Designing a nanobody against a DUF5783 family protein

Target, the DUF5783 family protein from Halomicroarcula laminariae (possibly a single domain of it): MTDFDPEQFEDKYANYFPQLQKAYQQAFEVMNDRYDSELVHAIDQQILNESEPFYDDDQGFYVELPESPVDRLTAIIVDDEKLSTVLEEYVGQIETELHDIFGVER

Starting nanobody (VHH): QVQLVESGGGLVQAGGSLRLSCAASGFTVSDYDNHWYRQAPGKEREWVAAITRRKGETHYADSVKGRFTISRDNAKNTVYLQMNSLKPEDTAVYYCNVSKSLLGSPWDSYWGQGTQVTVSS

Predicted complex (target, then binder):
Amino acid sequence: MTDFDPEQFEDKYANYFPQLQKAYQQAFEVMNDRYDSELVHAIDQQILNESEPFYDDDQGFYVELPESPVDRLTAIIVDDEKLSTVLEEYVGQIETELHDIFGVER
Amino acid sequence: QVQLVESGGGLVQAGGSLRLSCAASGFTVSDYDNHWYRQAPGKEREWVAAITRRKGETHYADSVKGRFTISRDNAKNTVYLQMNSLKPEDTAVYYCNVSKSLLGSPWDSYWGQGTQVTVSS
Repeated sequence: MTDFDPEQFEDKYANYFPQLQKAYQQAFEVMNDRYDSELVHAIDQQILNESEPFYDDDQGFYVELPESPVDRLTAIIVDDEKLSTVLEEYVGQIETELHDIFGVER
Repeated sequence: QVQLVESGGGLVQAGGSLRLSCAASGFTVSDYDNHWYRQAPGKEREWVAAITRRKGETHYADSVKGRFTISRDNAKNTVYLQMNSLKPEDTAVYYCNVSKSLLGSPWDSYWGQGTQVTVSS
């Protein structure tokens, strides 16, 4: 469990890069076990590559996606509804991993 | 064939400077997020610095802020780490790394073989 300081999260990549990386990688493993590996890799490479984790005292950790995230996926063909569902679950998993790694209640 | 080759390491006295290079072949470095990591003997690999794809925004670990500068020369397809005011605790093997995601899966990550930096008192 990492000592978490919300002020240090303002410079999150300098202060918490290994913890952030661990959260994303652990979420990837969960999603890769749950869904088609090709889809999960594409989401990671084409959508989540431009995502950003944030922290707010009221919300806790949350992940912001780039604009038009569904439209960014070009590596495979998948139904938009399925993609939206899997993406939402993946984002939720990253947020769960962030809370667990930093020891913050959701 | 994707390849990253680090160079520029060596022995230097505390307070000195070194410039590391990471030359890439088989891909364009500015299409990826570029990182430097280091690993001291008996320790886990630790992140040092990053420069983002395209825009080139830079980020640094607290332990090196103000002393190290990451940069990229797109014409030479090379990423650099300028290390100033070196301290003995900077002694490590330095690795360059490229990824399609700043935080993403290790599956999309490429590593060089490393270059040794030794800082003597």

The site was a mostly helical surface of the target. It took in the aromatic and aliphatic residues Tyr13, Phe17, Leu20, Tyr24 and Phe28, along with polar ones such as Gln21, Gln25, His41, Asp44, Gln45, Asn49 and Glu50. Both chains are numbered sequentially, not by an antibody scheme.

All structures and binding outcomes here were computed, and none was measured. Each mutant was compared with the parent, meaning the best design up to that point. The first parent was the starting nanobody, which could not be placed on the target with any confidence.

1. Leu103Lys put a positive charge in place of a hydrophobic CDR3 side chain, whose contacts were unknown because the parent had no reliable pose. The mutant ranked lower and was dropped. Its own placement was also uncertain, so no contact explained the result, although a lysine would be costly if this position needed to be buried.

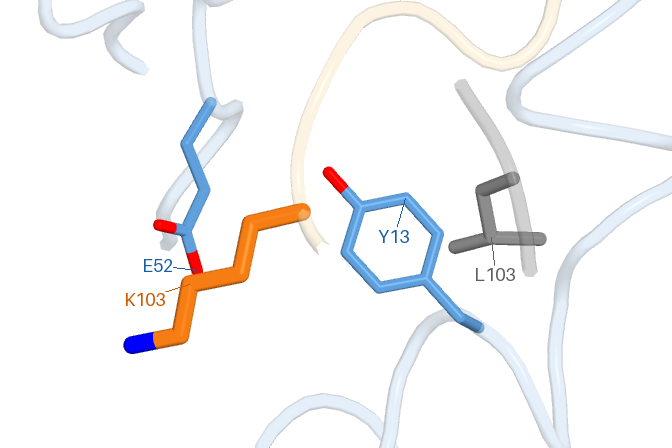
Leu103Lys near target Tyr13 and Glu52, with the old binder laid onto the new pose, the old side chain in gray, the new one in orange and target residues in blue. In every panel, a dashed line is a polar contact in that particular model; some don't hold up in repeat predictions, and the text doesn't count them.

2. Arg54Asp reversed a charge in CDR2, again at a residue with no dependable contacts to start from. It was predicted to improve binding greatly, and this mutant became the parent. The nanobody now had a credible pose, but Asp54 lay close to target Glu50, a pairing of like charges that would normally be unfavorable. That contact did not account for the gain. Removing the long, positive arginine may have mattered more than adding the aspartate.

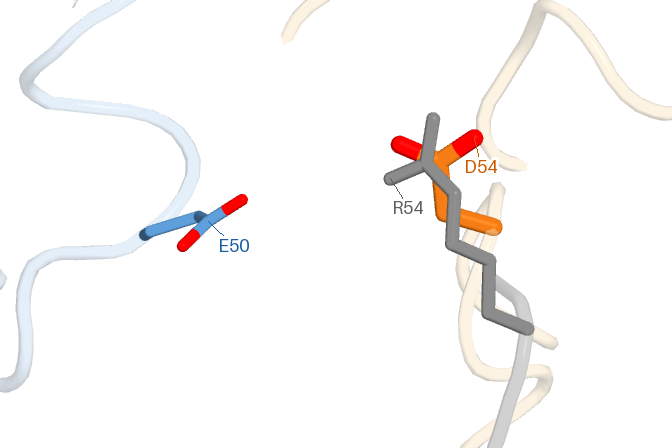
Arg54Asp, shown with target Glu50.

3. Lys100Leu replaced a CDR3 lysine that rested against target Gln45. The mutant came out far behind in the prediction, so the lysine stayed. With leucine there was no longer a well-defined complex. A flexible side chain with a charged tip probably suited this polar part of the target better than a branched hydrocarbon did.

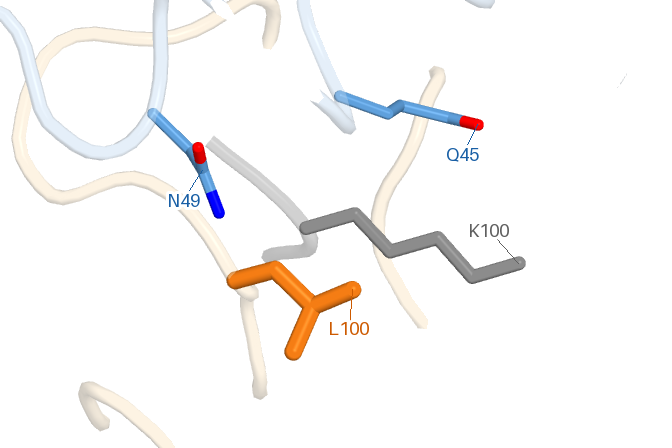
Lys100Leu, with target Gln45 and Asn49.

4. Trp107Tyr put a smaller aromatic ring at a CDR3 position that leaned on target Phe28 and His41. The edit was expected to hurt badly and was not kept. The mutant could not be positioned reliably, leaving no new contacts to inspect. This particular parent may have depended on the broad indole ring, or tyrosine itself may have disturbed the loop.

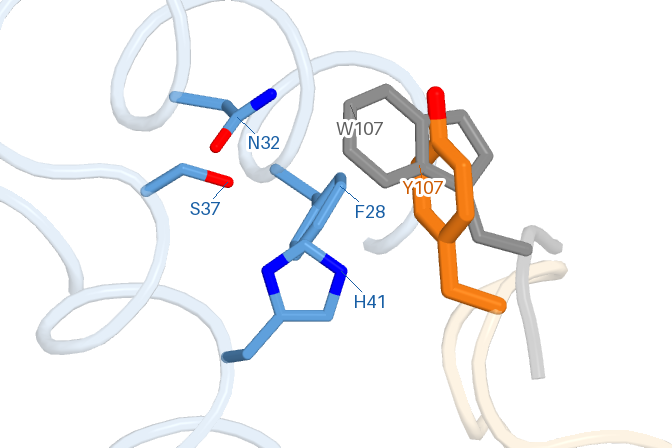
Trp107Tyr, with target Phe28, Asn32, Ser37 and His41.

5. Leu102Phe enlarged a hydrophobic CDR3 residue that touched target Phe17. This mutant ranked far higher and took over as the parent. Phe102 reached both Tyr13 and Phe17 on the target, and its backbone formed a hydrogen bond to Asn49. The larger, flat ring likely fitted the aromatic patch more fully, which may also have settled the loop where its backbone could bond.

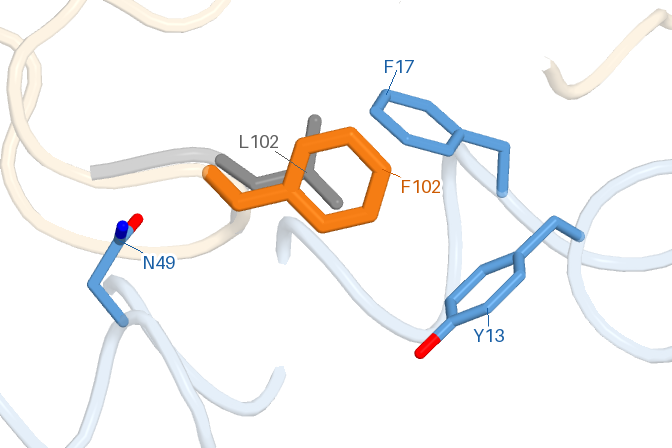
Leu102Phe, alongside target Tyr13, Phe17 and Asn49.

6. Asp108Asn removed the charge from a CDR3 residue that lay against target Gln45 and hydrogen-bonded to it. It was predicted to impair binding severely, and the aspartate was retained. Asn108 only grazed target His41 and Gln45. Elsewhere, binder Arg53 lost its hydrogen bond to the Gln45 backbone, Phe102 lost its bond to Asn49, and Asp54 was no longer near Glu50. Such widespread change from a swap of nearly equal size suggested that the carboxylate helped hold this side of the interface in register.

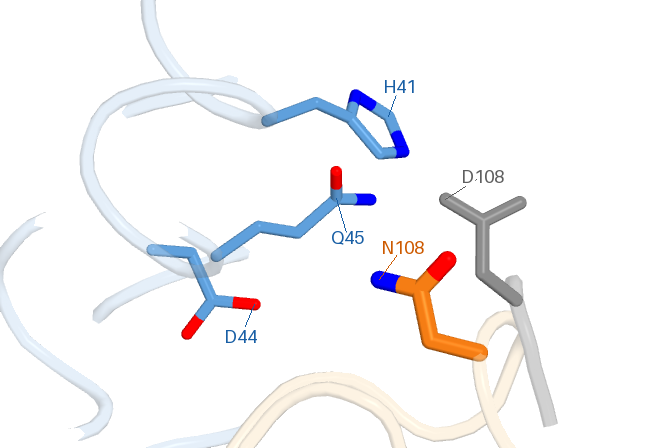
Asp108Asn, with target His41, Asp44 and Gln45.

7. His59Met exchanged a CDR2 ring that sat against target Tyr13 for a flexible, nonpolar chain. A large reduction in affinity was expected, and the parent stood. Met59 still contacted Tyr13, but the binder's framework residue Trp47 no longer did. The rigid histidine ring may have helped arrange the neighboring aromatics in a way methionine could not.

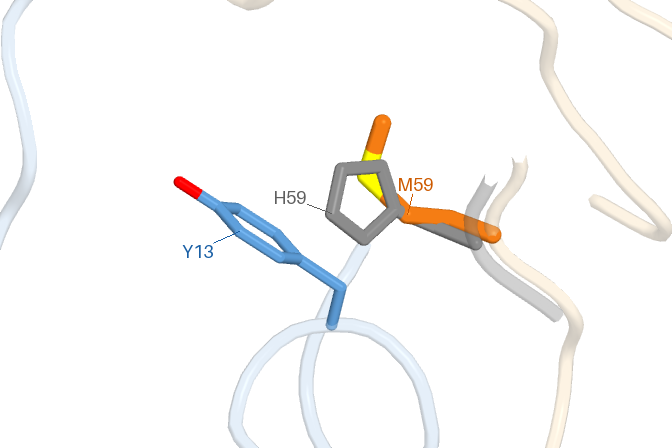
His59Met, shown with target Tyr13.

8. Phe102Ser put a small polar residue at the CDR3 position that covered target Tyr13 and Phe17 and bonded through its backbone to Asn49. The mutant ranked far lower and was discarded. No trustworthy pose remained. Taken with the leucine it had replaced, phenylalanine's advantage pointed to a need for plenty of nonpolar surface here: serine has the same backbone groups, but little with which to cover the target's rings.

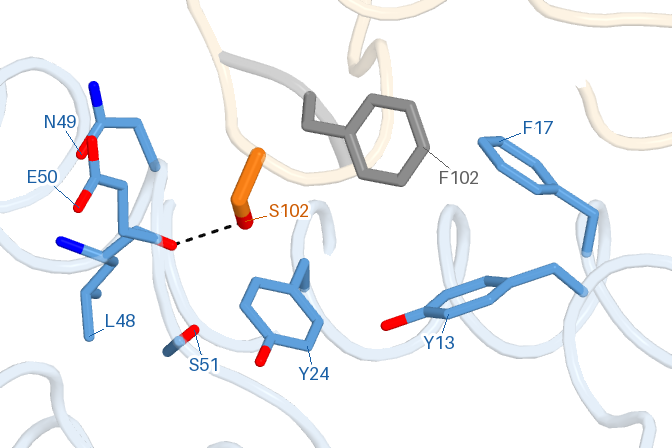
Phe102Ser, with target residues including Tyr13, Phe17, Tyr24 and Asn49.

9. Asp33Asn neutralized a CDR1 residue that hydrogen-bonded to target Asn49. The edit was expected to enhance affinity and was carried into the new parent. Asn33 kept the bond to Asn49, while binder Pro106 lost its contact with target Gln25. A plausible reading is that an amide makes the bond at a smaller cost in shed water, and avoids bringing negative charge to a helix that carries Asp44 and Glu50. The same swap had fared badly at position 108, so its value depended on the surroundings.

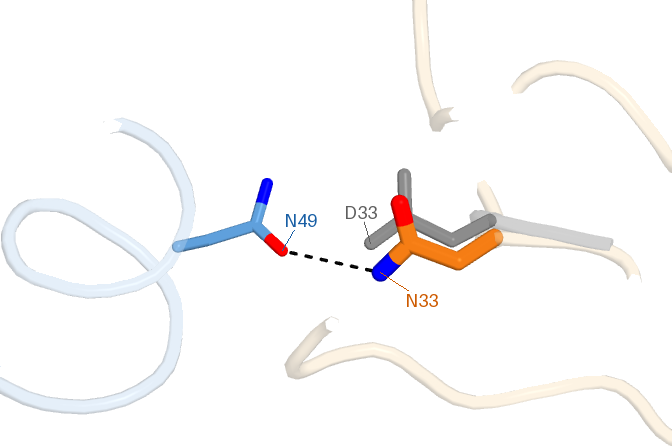
Asp33Asn, shown with target Asn49.

10. Trp107Gly removed the whole side chain of a CDR3 residue that, in this parent, contacted target His41 but no longer Phe28. The prediction was essentially unchanged, and the parent was kept. Gly107 made only glancing contact with target Gln45. The indole therefore seemed to contribute little at this stage. The earlier tyrosine mutant had a different parent, and the edits adopted since may have made the pose less dependent on this position.

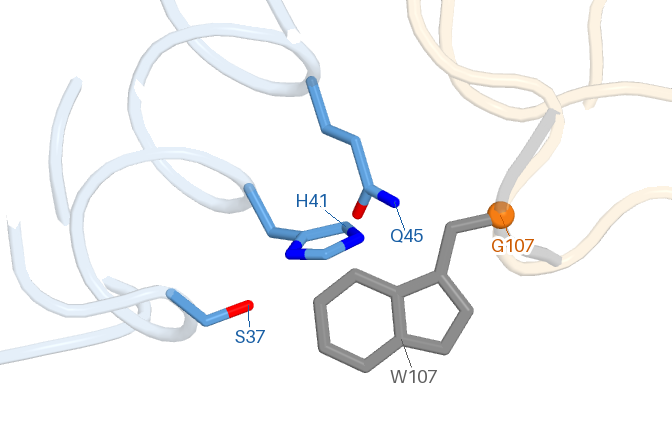
Trp107Gly, with target Ser37, His41 and Gln45.

11. Ser101Met lengthened a small CDR3 residue that hydrogen-bonded to target Asp44. In the prediction it came out far behind, so serine remained. Met101 lay against target Asp44, Leu48 and Asn49, and binder Leu103, Pro106 and Trp107 picked up contacts with Pro53, Gln25 and Gln45, respectively. However, the serine's hydrogen bond was gone, as were those from the binder's Ser105 backbone to Asp44 and from Asp108 to Gln45. The added packing apparently could not repay the disruption of this polar network.

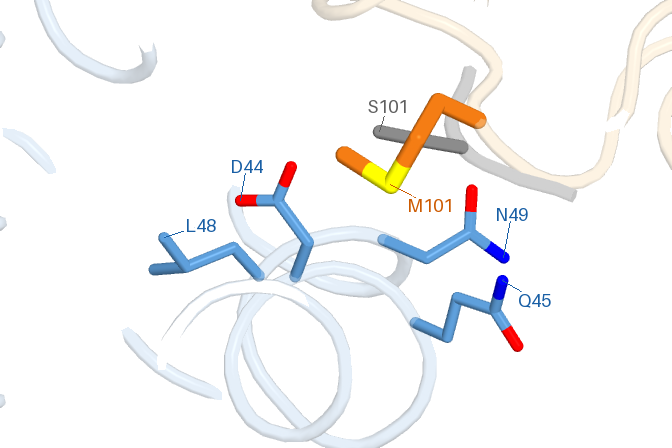
Ser101Met, with target Asp44, Gln45, Leu48 and Asn49.

12. His35Tyr placed a larger ring at a CDR1 position touching target Phe17. Mutant and parent ranked about level, and the edit was not adopted. Tyr35 touched Phe17 as the histidine had, which suggested that either ring could supply the contact and that the extra size added little.

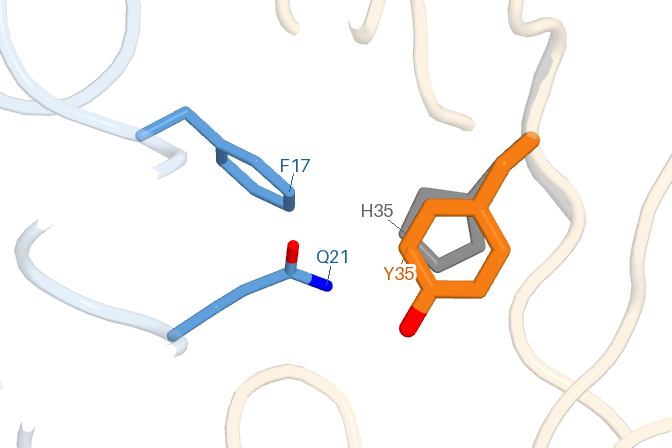
His35Tyr, alongside target Phe17 and Gln21.

13. Gly104Arg added a long, charged side chain to a CDR3 residue whose backbone hydrogen-bonded to target Gln25. It was expected neither to help nor to hurt, so glycine stayed. Arg104 stretched across target Tyr24, Gln25 and Phe28, hydrogen-bonded to Gln25 and formed a salt bridge with Asp44. Binder Pro106 and Trp107 also gained contact with Gln21, and Trp107 with Gln25. In exchange, binder Trp47 and Leu103 came away from Tyr13, and Ser105 from Phe28. The gains and losses probably cancelled out.

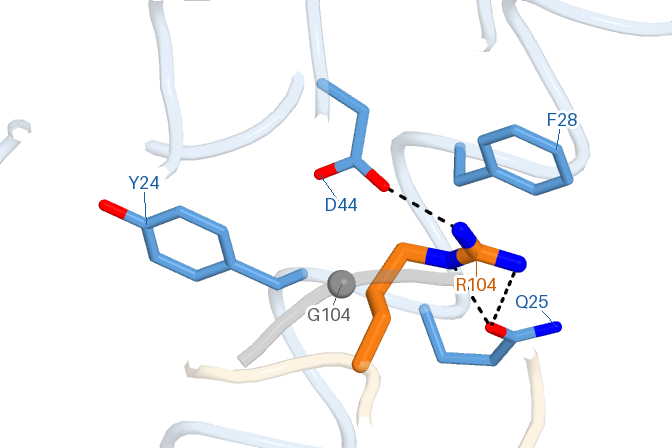
Gly104Arg, with target Tyr24, Gln25, Phe28 and Asp44.

14. Ser101Arg introduced a positive charge where the CDR3 serine hydrogen-bonded to target Asp44. The edit was predicted to impair binding greatly and was rejected. Arg101 formed a salt bridge with Asp44 and touched Tyr24, and binder Trp107 regained Phe28. But the binder lost the hydrogen bonds from Asn33 to Asn49 and from Arg53 to the Gln45 backbone, along with Lys100's contact with Gln45. As with methionine, the likely trouble was bulk, which displaced neighboring interactions even though the charge matched.

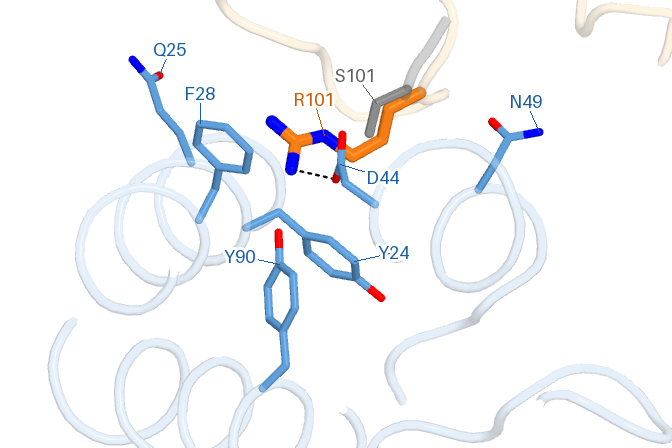
Ser101Arg, with target residues including Tyr24, Phe28, Asp44 and Asn49.

15. Asn33Leu swapped the CDR1 amide that hydrogen-bonded to target Asn49 for a nonpolar group of similar size. Affinity was expected to fall sharply, and asparagine was retained. Leu33 scarcely reached Asn49, although binder Pro106 gained contact with Gln25 and Trp107 with Phe28. Since both aspartate and asparagine had made the hydrogen bond, its loss was the most likely cause.

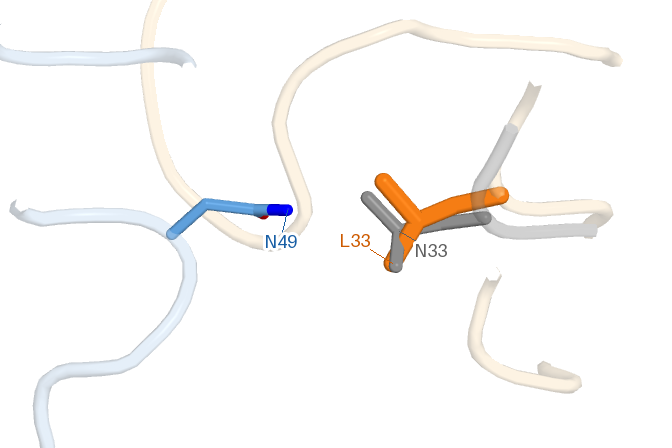
Asn33Leu, shown with target Asn49.

16. Trp107Gln put a polar amide in place of the CDR3 indole resting on target His41. The mutant came out roughly even in the prediction, leaving the parent in place. Gln107 stayed against His41 and added a hydrogen bond to it. That bond may simply have replaced one to water, and the result agreed with the glycine mutant in suggesting that this parent asked little of the side chain.

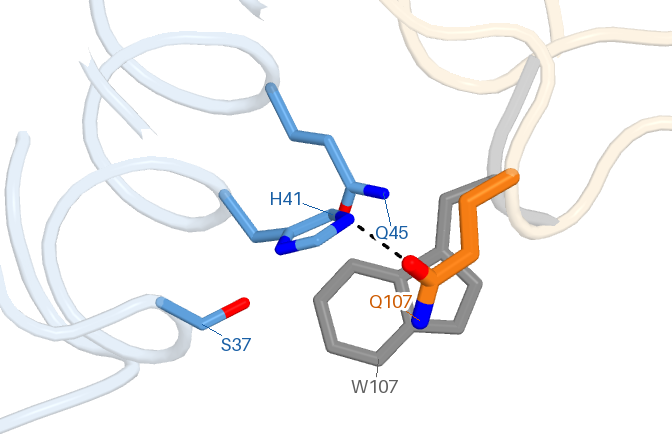
Trp107Gln, with target Ser37, His41 and Gln45.

The best design overall was mutant 9, which carried Arg54Asp, Leu102Phe and Asp33Asn. It ranked far higher than the starting nanobody, and its interface was predicted with confidence.

Final nanobody: QVQLVESGGGLVQAGGSLRLSCAASGFTVSDYNNHWYRQAPGKEREWVAAITRDKGETHYADSVKGRFTISRDNAKNTVYLQMNSLKPEDTAVYYCNVSKSFLGSPWDSYWGQGTQVTVSS

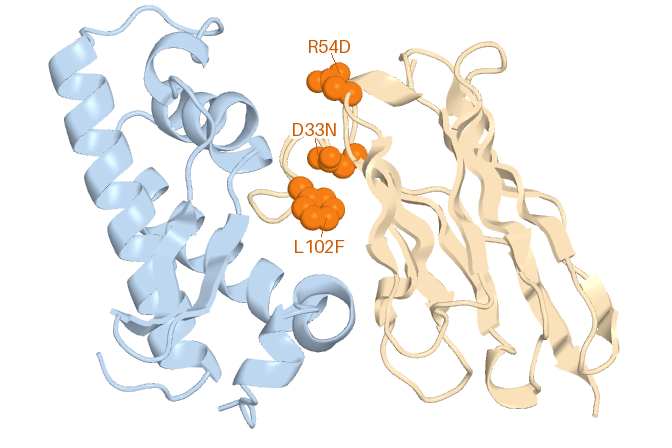
The whole final complex, with the target in pale blue, the binder in pale orange and the side chains that differ from the start as orange spheres.

Against this target, the predictions favored a binder that covered the aromatic patch around Tyr13 and Phe17. Phenylalanine did best at binder position 102, well ahead of leucine and serine. Beside it, Leu103 nestled among target Tyr13, Phe17, Leu20, Gln21 and Tyr24, a largely nonpolar setting that in hindsight may explain why lysine ranked lower. Binder Trp47, His59 and His35 completed the cover, with histidine strongly preferred to methionine at 59 and either histidine or tyrosine accepted at 35. The framework also contributed through Tyr37, Asp62 and Lys65, which met target Gln21, Ala14 and Asp11, respectively, though these positions were never varied.

Along target Asp44, Gln45 and Asn49, the predictions favored closely fitted polar side chains on the binder: a small serine at 101, a carboxylate at 108, a neutral amide at 33 and lysine rather than leucine at 100. Aspartate was much preferred to arginine at 54, for reasons the contacts did not reveal. There was more freedom at 104, which accepted arginine, and at 107, which accepted glycine or glutamine in the final parent, although tyrosine had fared badly there in an earlier one.

The changes to avoid, by these predictions, were shrinking the ring at 102, putting lysine at 103, crowding 101, neutralizing 108 and replacing the polar residues at 33 or 100 with leucine. New contacts, even salt bridges, brought no predicted benefit when they came at the cost of the existing hydrogen bonds or the packing around target Tyr13.